User: A phenylalanine on a loop, with acidic residues nearby, marks this site on a bacterial antibiotic biosynthesis monooxygenase.

The target is: MVIQYVRYKIEKEDAEKFIAAHRKASEELDNSEVCLGHELTQCEEDPERFILRIEWSSVEDHMNGFRKSVQFRKVFEQIGFFLDAVEEMNHYHLTDIASRRAKGNDIPLSGV

The starting antibody Fv is: VH: EVQLLESGGDLIQPGGSLRLSCAASGVTLSDYKTSWVRQAPGKGLEWVSIIKTGGRTNYADSVKGRFTISRDNSKNTLYLQMHSLRAEDTAVYYCARYFADTLMDVWGKGTTVTVSS VL: DIVMTQSPSFLSASVGDRVTITCRASQGIGDTLAWYQQKPGKAPKLLIQAIDYLQSGVPSRFSGSGSGTEFTLTISSLQPEDFATYYCQQSFGGRSTFGQGTKVEIK

The two are predicted to dock like this:
Amino acid sequence: MVIQYVRYKIEKEDAEKFIAAHRKASEELDNSEVCLGHELTQCEEDPERFILRIEWSSVEDHMNGFRKSVQFRKVFEQIGFFLDAVEEMNHYHLTDIASRRAKGNDIPLSGV
Amino acid sequence: EVQLLESGGDLIQPGGSLRLSCAASGVTLSDYKTSWVRQAPGKGLEWVSIIKTGGRTNYADSVKGRFTISRDNSKNTLYLQMHSLRAEDTAVYYCARYFADTLMDVWGKGTTVTVSS
Amino acid sequence: DIVMTQSPSFLSASVGDRVTITCRASQGIGDTLAWYQQKPGKAPKLLIQAIDYLQSGVPSRFSGSGSGTEFTLTISSLQPEDFATYYCQQSFGGRSTFGQGTKVEIK
Repeated sequence: MVIQYVRYKIEKEDAEKFIAAHRKASEELDNSEVCLGHELTQCEEDPERFILRIEWSSVEDHMNGFRKSVQFRKVFEQIGFFLDAVEEMNHYHLTDIASRRAKGNDIPLSGV
Repeated sequence: EVQLLESGGDLIQPGGSLRLSCAASGVTLSDYKTSWVRQAPGKGLEWVSIIKTGGRTNYADSVKGRFTISRDNSKNTLYLQMHSLRAEDTAVYYCARYFADTLMDVWGKGTTVTVSS
Repeated sequence: DIVMTQSPSFLSASVGDRVTITCRASQGIGDTLAWYQQKPGKAPKLLIQAIDYLQSGVPSRFSGSGSGTEFTLTISSLQPEDFATYYCQQSFGGRSTFGQGTKVEIK
């Protein structure tokens, strides 16, 4: 499993369109077996900044599987307009360094 | 049918000024990002400038401070105001509409600027 | 600005040949890479965006690949109408640059 981080700088008047486009793209990501999770976050200090975090089963499954799929074409039709706003786009492997404060050991790790 | 038509190219002396226009039909320019791209005789493509839907602009280093991109929404027209022209600014100037990412899917026919003494 | 370097600058090939054009970026550009075709006297035509996303109406013999700083346009079986100049373009961070072009000529 790898994590893709995509950092965007989105003009203020495009922010609603960007979020709406991502909401539609999220439906297509949910239809992919190799997309294990995703989230879109907005920077507190600078509302023009967003980070998309996508969990892929592997870099190969992303680049040689998903990107050749109908789901990718539909995602691209929604968010491709914003690719010139990308400031960073890379895949990261998890280290064993991770922690979440839990009470009673029942808090699920999913859905941040 | 979407069309872009550039005009305003001319022969001009170094140090001169010129304003290029790009009239659009079949599309509302303010809904899209639009750019100027130039091509010197026998040379490759060079991106010049972009104006985004919100009016924010960016420029290539080679023209920054000398060129200004603008859009008149009431005339559905893109402009490139050029000052302090140099011989290396000699080129065919295209306007192009973006649809997605680097997708310049509609291009004009170009207008020629020649800067010589 | 990010420098885009294409190789080769010129390529001579026969109809039916597999043609490969390479584009190298001076730094990582993510997937903000596009490929254009230009014929003499014509405006450029977009072929591929986002490294490997083929535009509608572009023949399937065209394909793109690559990541990071190295990118490739491939024509699997060259046709007479493919003799043209090809450009890569990056648009990372809201600024753009083109490669210097690769002219594909008939052998």

How do they meet?

Model: Structures and outcomes here are computed, not measured, and reflect how a model rates each variant's interface. Numbering runs sequentially along each chain, and residues without VH or VL belong to the target.

That phenylalanine is Phe81. VH Lys33 lies against it, hydrogen-bonds to its backbone and forms a salt bridge with Asp84. CDR-H2 meets Glu11, Asp14 and Glu48. VL covers Arg67 and Phe76, while its CDR-L3 bonds backbone to backbone with Asp84 and Val86. Each round starts from the best design so far, the parent.

User: What does VL Asp31Phe do?

Model: Predicted binding is about the same. This CDR-L1 position trades its salt bridge with Arg67 for packing against His62, Met63 and Arg67, still touching Met89. Gain and loss may cancel, and the parent stays.

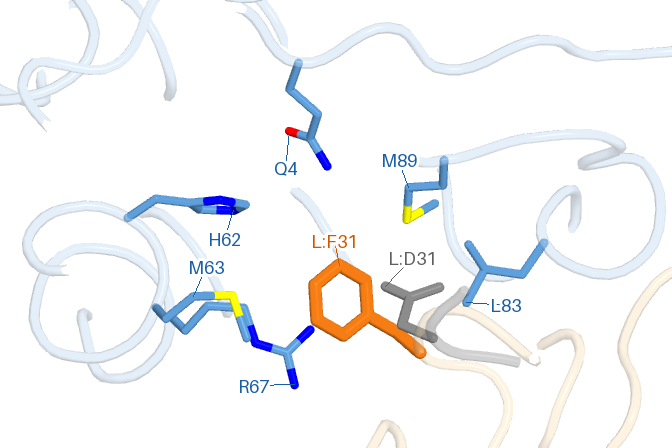
VL Asp31Phe near His62, Met63, Arg67 and Met89, with the old side chain gray, the new one orange and target residues blue. The close-ups each come from a single predicted structure, whose polar contacts are dashed; only those that persist from model to model count as bonds in the text.

User: And VH Gly55Ser + VH Phe99Glu?

Model: Predicted affinity rises sharply, making this the parent. VH Ser55 in CDR-H2 grazes Glu11, while VH position 99 in CDR-H3 gives up a faint touch on Phe81. Nearby, VH Ala100 now meets Phe81 and VH Leu103 meets Phe76. CDR-H3 may settle better, though this round cannot credit either swap alone.

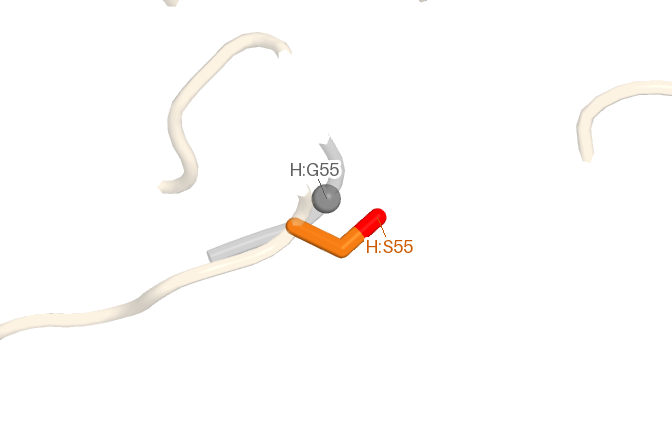
VH Gly55Ser, with no target residue near enough to draw.

User: What about VH Lys33Phe?

Model: The modelled interaction gets much weaker, and the variant has no reliable placement. A ring can supply neither this CDR-H1 lysine's hydrogen bond to Phe81 nor its charge pairing with Asp84, which probably explains the loss.

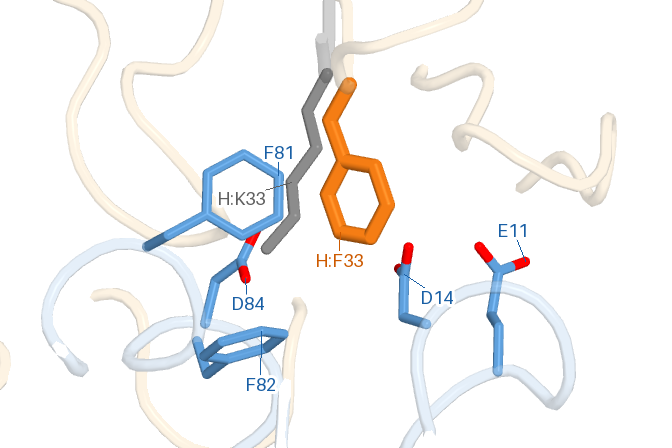
VH Lys33Phe overlaid on the parent's pose, near Phe81 and Asp84.

User: How does VH Lys33Asn + VH Ala100Leu + VL Gly93Ile fare?

Model: It is computed to be very unfavorable. The old residues engage Phe81, Asp84 and the Val86 backbone, but the new arrangement is too uncertain to show which swap does the harm.

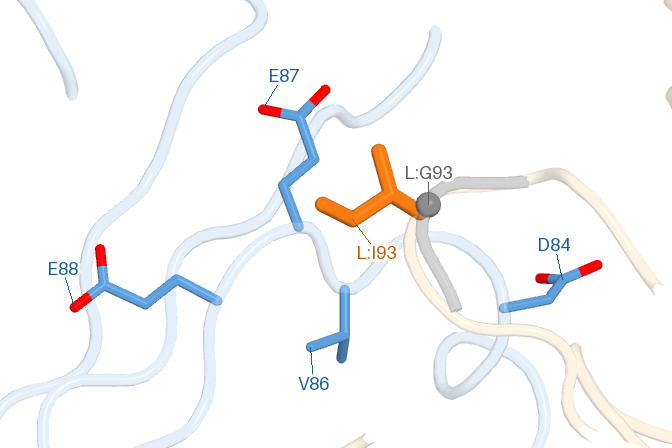
VL Gly93Ile overlaid on the parent's pose, near Asp84, Val86 and Glu87.

User: What happens with VH Leu103Ile?

Model: Predicted affinity falls. Leucine rests on Phe76, whereas isoleucine finds no lasting contact, perhaps because branching nearer the backbone changes its reach. The parent's salt bridge from VH Arg56 to Glu11 also goes.

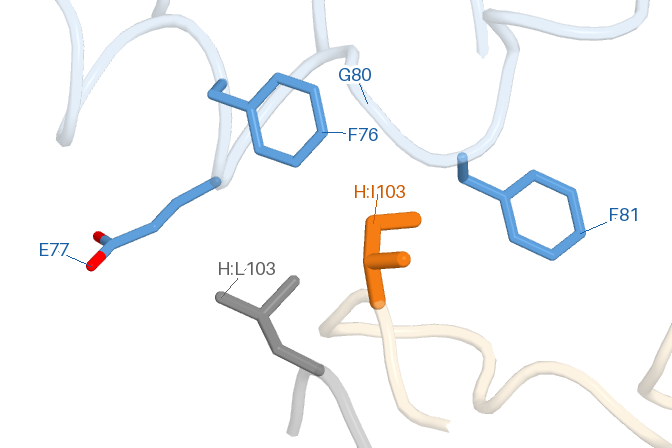
VH Leu103Ile with Phe76, Glu77 and Phe81.

User: And VH Ala100Thr?

Model: The predicted effect is strongly negative. Threonine still touches Phe81, but VH Leu103 leaves Phe76 and VH Arg56 loses its bridge to Glu11. A larger, branched side chain may disturb how the loop sits.

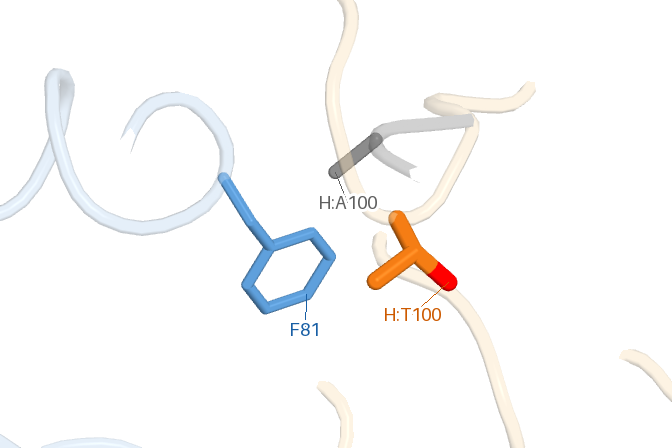
VH Ala100Thr beside Phe81.

User: What comes of VH Lys33Gly + VL Asp52Trp + VL Phe92Ser?

Model: Predicted binding is far weaker, and the antibody shifts position. Glycine loses the lysine's hold on Phe81 and Asp84. Tryptophan in CDR-L2 lies against Val59 and Met63 instead of pairing with Arg67. Serine in CDR-L3 only brushes Phe76 and Leu83, whereas the ring covers Val86, Glu87 and Glu88. Any of these could contribute.

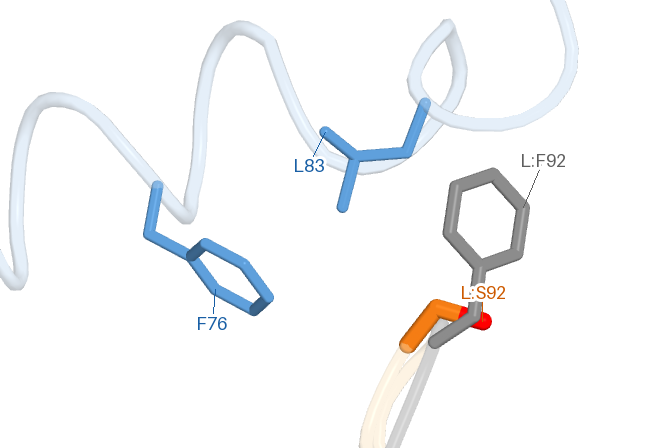
VL Phe92Ser near Phe76 and Leu83, with the parent overlaid on the new pose.

User: What does VH Thr53Asn do?

Model: The modelled interaction gets much stronger, and this becomes the parent. Asparagine keeps the CDR-H2 hydrogen bond to Asp14 and also reaches Phe81, so its longer polar side chain seems to serve both. VH Asp31 gains packing and a salt bridge with Lys17, although it nears the like-charged Asp14 and VH Arg56 loses its bridge to Glu11.

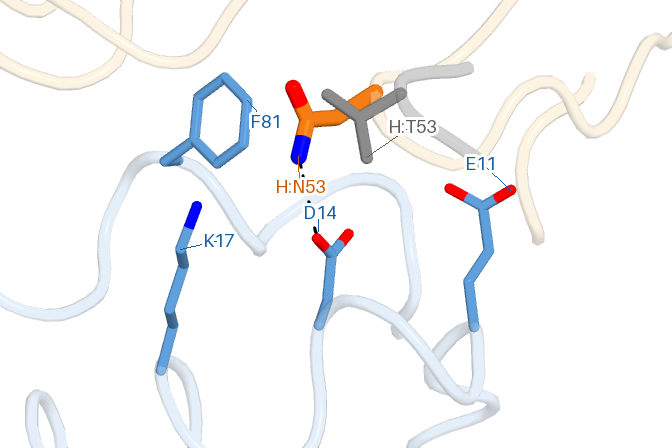
VH Thr53Asn among Glu11, Asp14, Lys17 and Phe81.

User: How about VH Lys52Gly + VH Glu99Asn + VL Phe92Leu?

Model: Predicted affinity falls steeply. Glycine removes a salt bridge to Asp84, VH position 99 still only skims Phe81, and leucine keeps Val86 and Glu87 but misses Glu88. VH Ala100 gains a backbone hydrogen bond with Phe81, while VH Asp31 parts from Lys17. The swaps' shares are unclear.

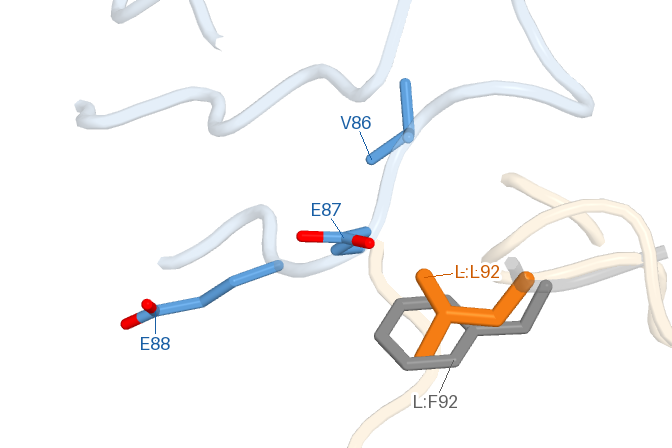
VL Phe92Leu beside Val86, Glu87 and Glu88.

User: And VL Phe92Leu alone?

Model: This too is computed to be very unfavorable. The Glu88 contact and the pairing of VH Asp31 with Lys17 again disappear. In this parent, the broader ring may help seat the antibody.

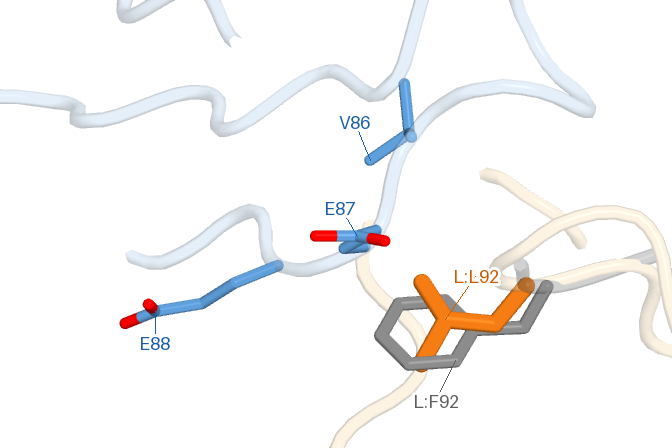
VL Phe92Leu with Val86, Glu87 and Glu88.

User: What about VL Asp31Val + VL Thr32Leu?

Model: Predicted binding is much weaker. Valine touches Arg67 and Met89 without the salt bridge, and leucine adds Val86 to the existing Leu83 contact. VH Asp31 also loses Lys17. The added nonpolar contact apparently fails to compensate.

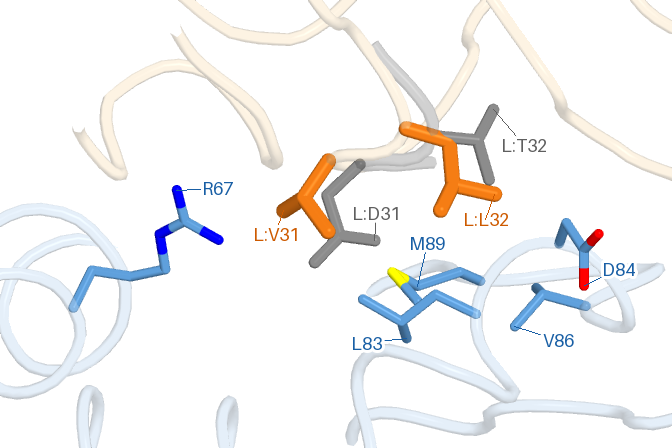
VL Asp31Val + VL Thr32Leu near Arg67, Leu83, Val86 and Met89.

User: How does VH Ser55Asn + VL Gly30Lys turn out?

Model: The predicted effect is large and negative. In this parent VH Ser55 has a backbone hydrogen bond to Glu11, which asparagine loses. Lysine, like the glycine, stays marginal, grazing Met89 and now Asn90. VL Thr32 also slips off Leu83, and VL Phe92 off Val86 and Glu88.

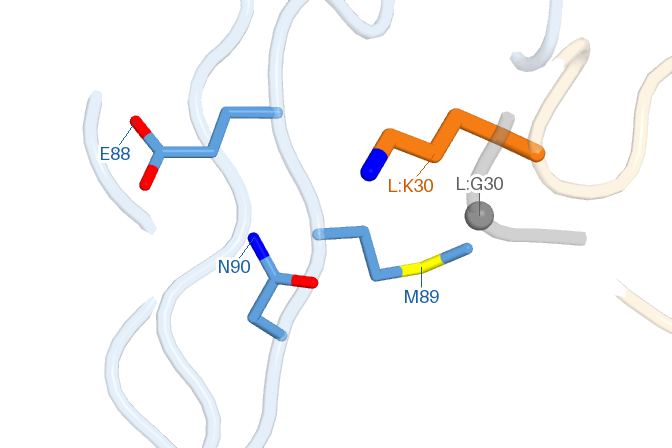
VL Gly30Lys near Glu88, Met89 and Asn90.

User: What does VH Ser55Gly do?

Model: Predicted affinity falls a long way. Restoring glycine removes the backbone bond to Glu11, and VH Asp31 separates from Lys17. Serine therefore matters on its own here, possibly by steadying a loop that glycine leaves flexible.

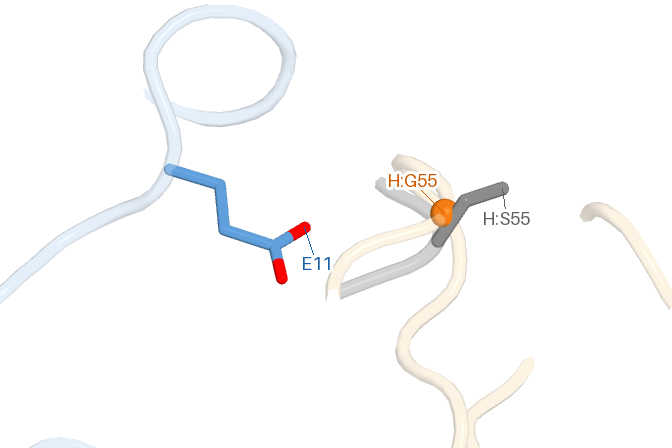
VH Ser55Gly beside Glu11.

User: And VH Asn53Ser + VH Tyr98Asp + VL Gly93Pro?

Model: The modelled interaction gets far weaker, with no dependable pose to inspect. In the parent, both VH residues touch Phe81 and VL Gly93 bonds to Val86. Removing an aromatic neighbor of Phe81 or constraining CDR-L3 with proline could hurt, but neither is isolated.

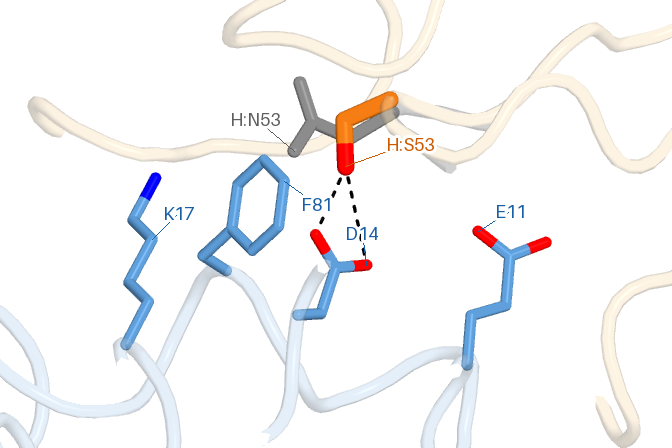
VH Asn53Ser near Asp14, Lys17 and Phe81.

User: What happens with VL Asp31Glu + VL Tyr53His + VL Gly93Asn?

Model: Predicted binding is far weaker. The aspartate pairs with Arg67, the tyrosine lies against Arg73 and Phe76, and the glycine bonds to Val86. Their replacements cannot be placed with confidence, so contacts leave the cause open.

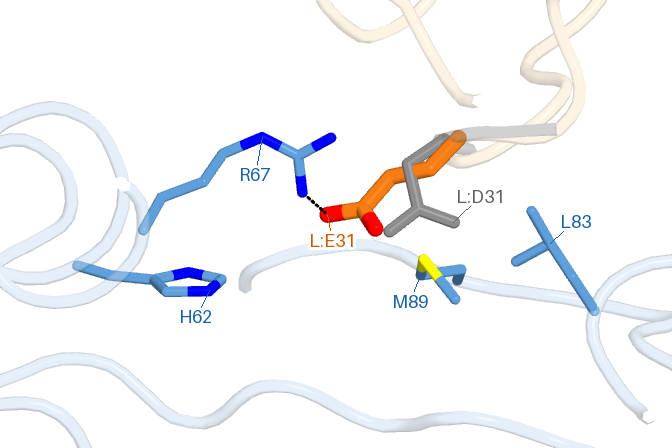
VL Asp31Glu near His62, Arg67 and Met89.

User: How about VH Arg56Gln + VL Ala50Gly?

Model: The pair is computed to be highly unfavorable. Glutamine keeps the Glu11 contacts but lacks the charge to pair with Glu48. Glycine keeps the backbone bond to Arg67 but has no methyl group for Phe76. VH Lys52 also loses its bridge to Asp84. Either swap may be responsible.

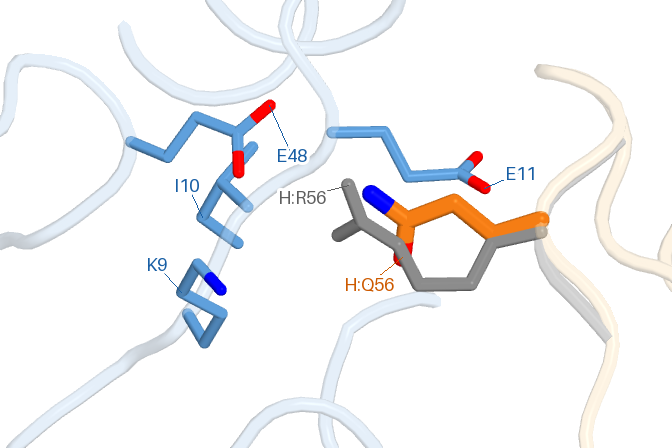
VH Arg56Gln with Lys9, Glu11 and Glu48.

User: What comes of VH Leu29Ser + VH Lys52His + VL Phe92Leu?

Model: Predicted affinity rises, and all three swaps are kept. VH position 29 has no stable target contact before or after. Histidine gives up the Asp84 salt bridge and only skims Glu11 and Asp84, while VL Leu92 again misses Glu88. However, VH Asn53 now nestles against Asp14, and VL Gly93 adds a backbone bond with Asp84. Since VL Phe92Leu alone is predicted to hurt, one or both VH swaps apparently offset it. The contacts do not show how.

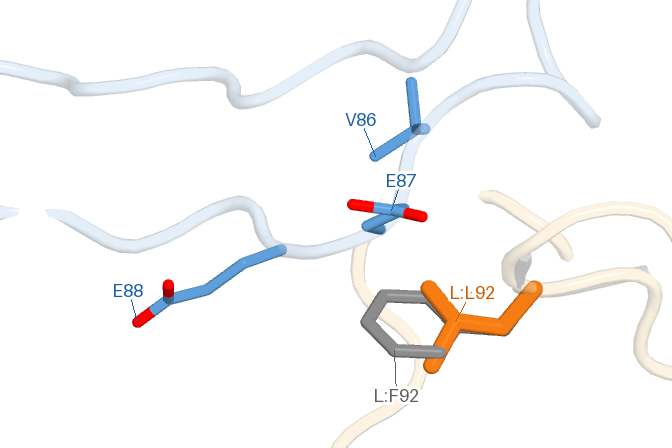
VL Phe92Leu alongside Val86, Glu87 and Glu88.

User: Which design is best overall?

Model: That last one, with predicted binding far stronger than at the start. It carries VH Leu29Ser + VH Lys52His + VH Thr53Asn + VH Gly55Ser + VH Phe99Glu + VL Phe92Leu.

Its sequence is: VH: EVQLLESGGDLIQPGGSLRLSCAASGVTSSDYKTSWVRQAPGKGLEWVSIIHNGSRTNYADSVKGRFTISRDNSKNTLYLQMHSLRAEDTAVYYCARYEADTLMDVWGKGTTVTVSS VL: DIVMTQSPSFLSASVGDRVTITCRASQGIGDTLAWYQQKPGKAPKLLIQAIDYLQSGVPSRFSGSGSGTEFTLTISSLQPEDFATYYCQQSLGGRSTFGQGTKVEIK

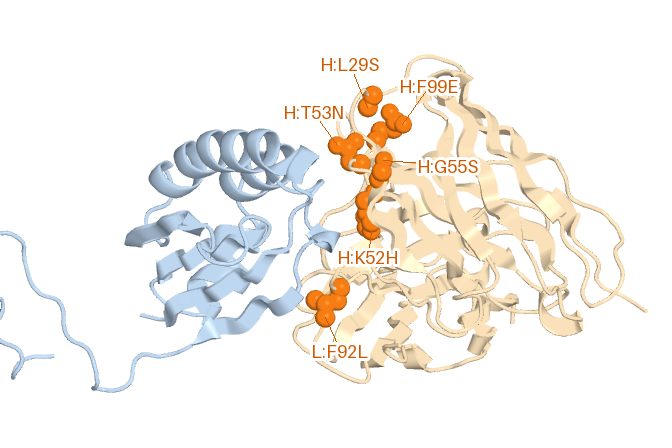
The final complex, with the target pale blue, the binder pale orange and side chains that differ from the start as orange spheres.

User: So what does this target want from a binder?

Model: The predictions favor VH Lys33 against Phe81 and Asp84, VH Asn53 spanning Asp14 and Phe81, and VH Ser55 by Glu11. They also favor closely fitted nonpolar side chains, with small VH Ala100 on Phe81 and VH Leu103 on Phe76. Contacts and combined swaps suggest, less firmly, keeping VH Arg56 for Glu48, VH Asp31 for Lys17, VL Asp52 for Arg67, and VL Gly93 for backbone pairing.

They disfavor replacing VH Lys33, putting threonine at VH 100 or isoleucine at VH 103, and using glycine or asparagine at VH 55. VL 31 accepts aspartate or phenylalanine, while leucine at VL 92 fares well only in the design that also has VH Ser29 and VH His52.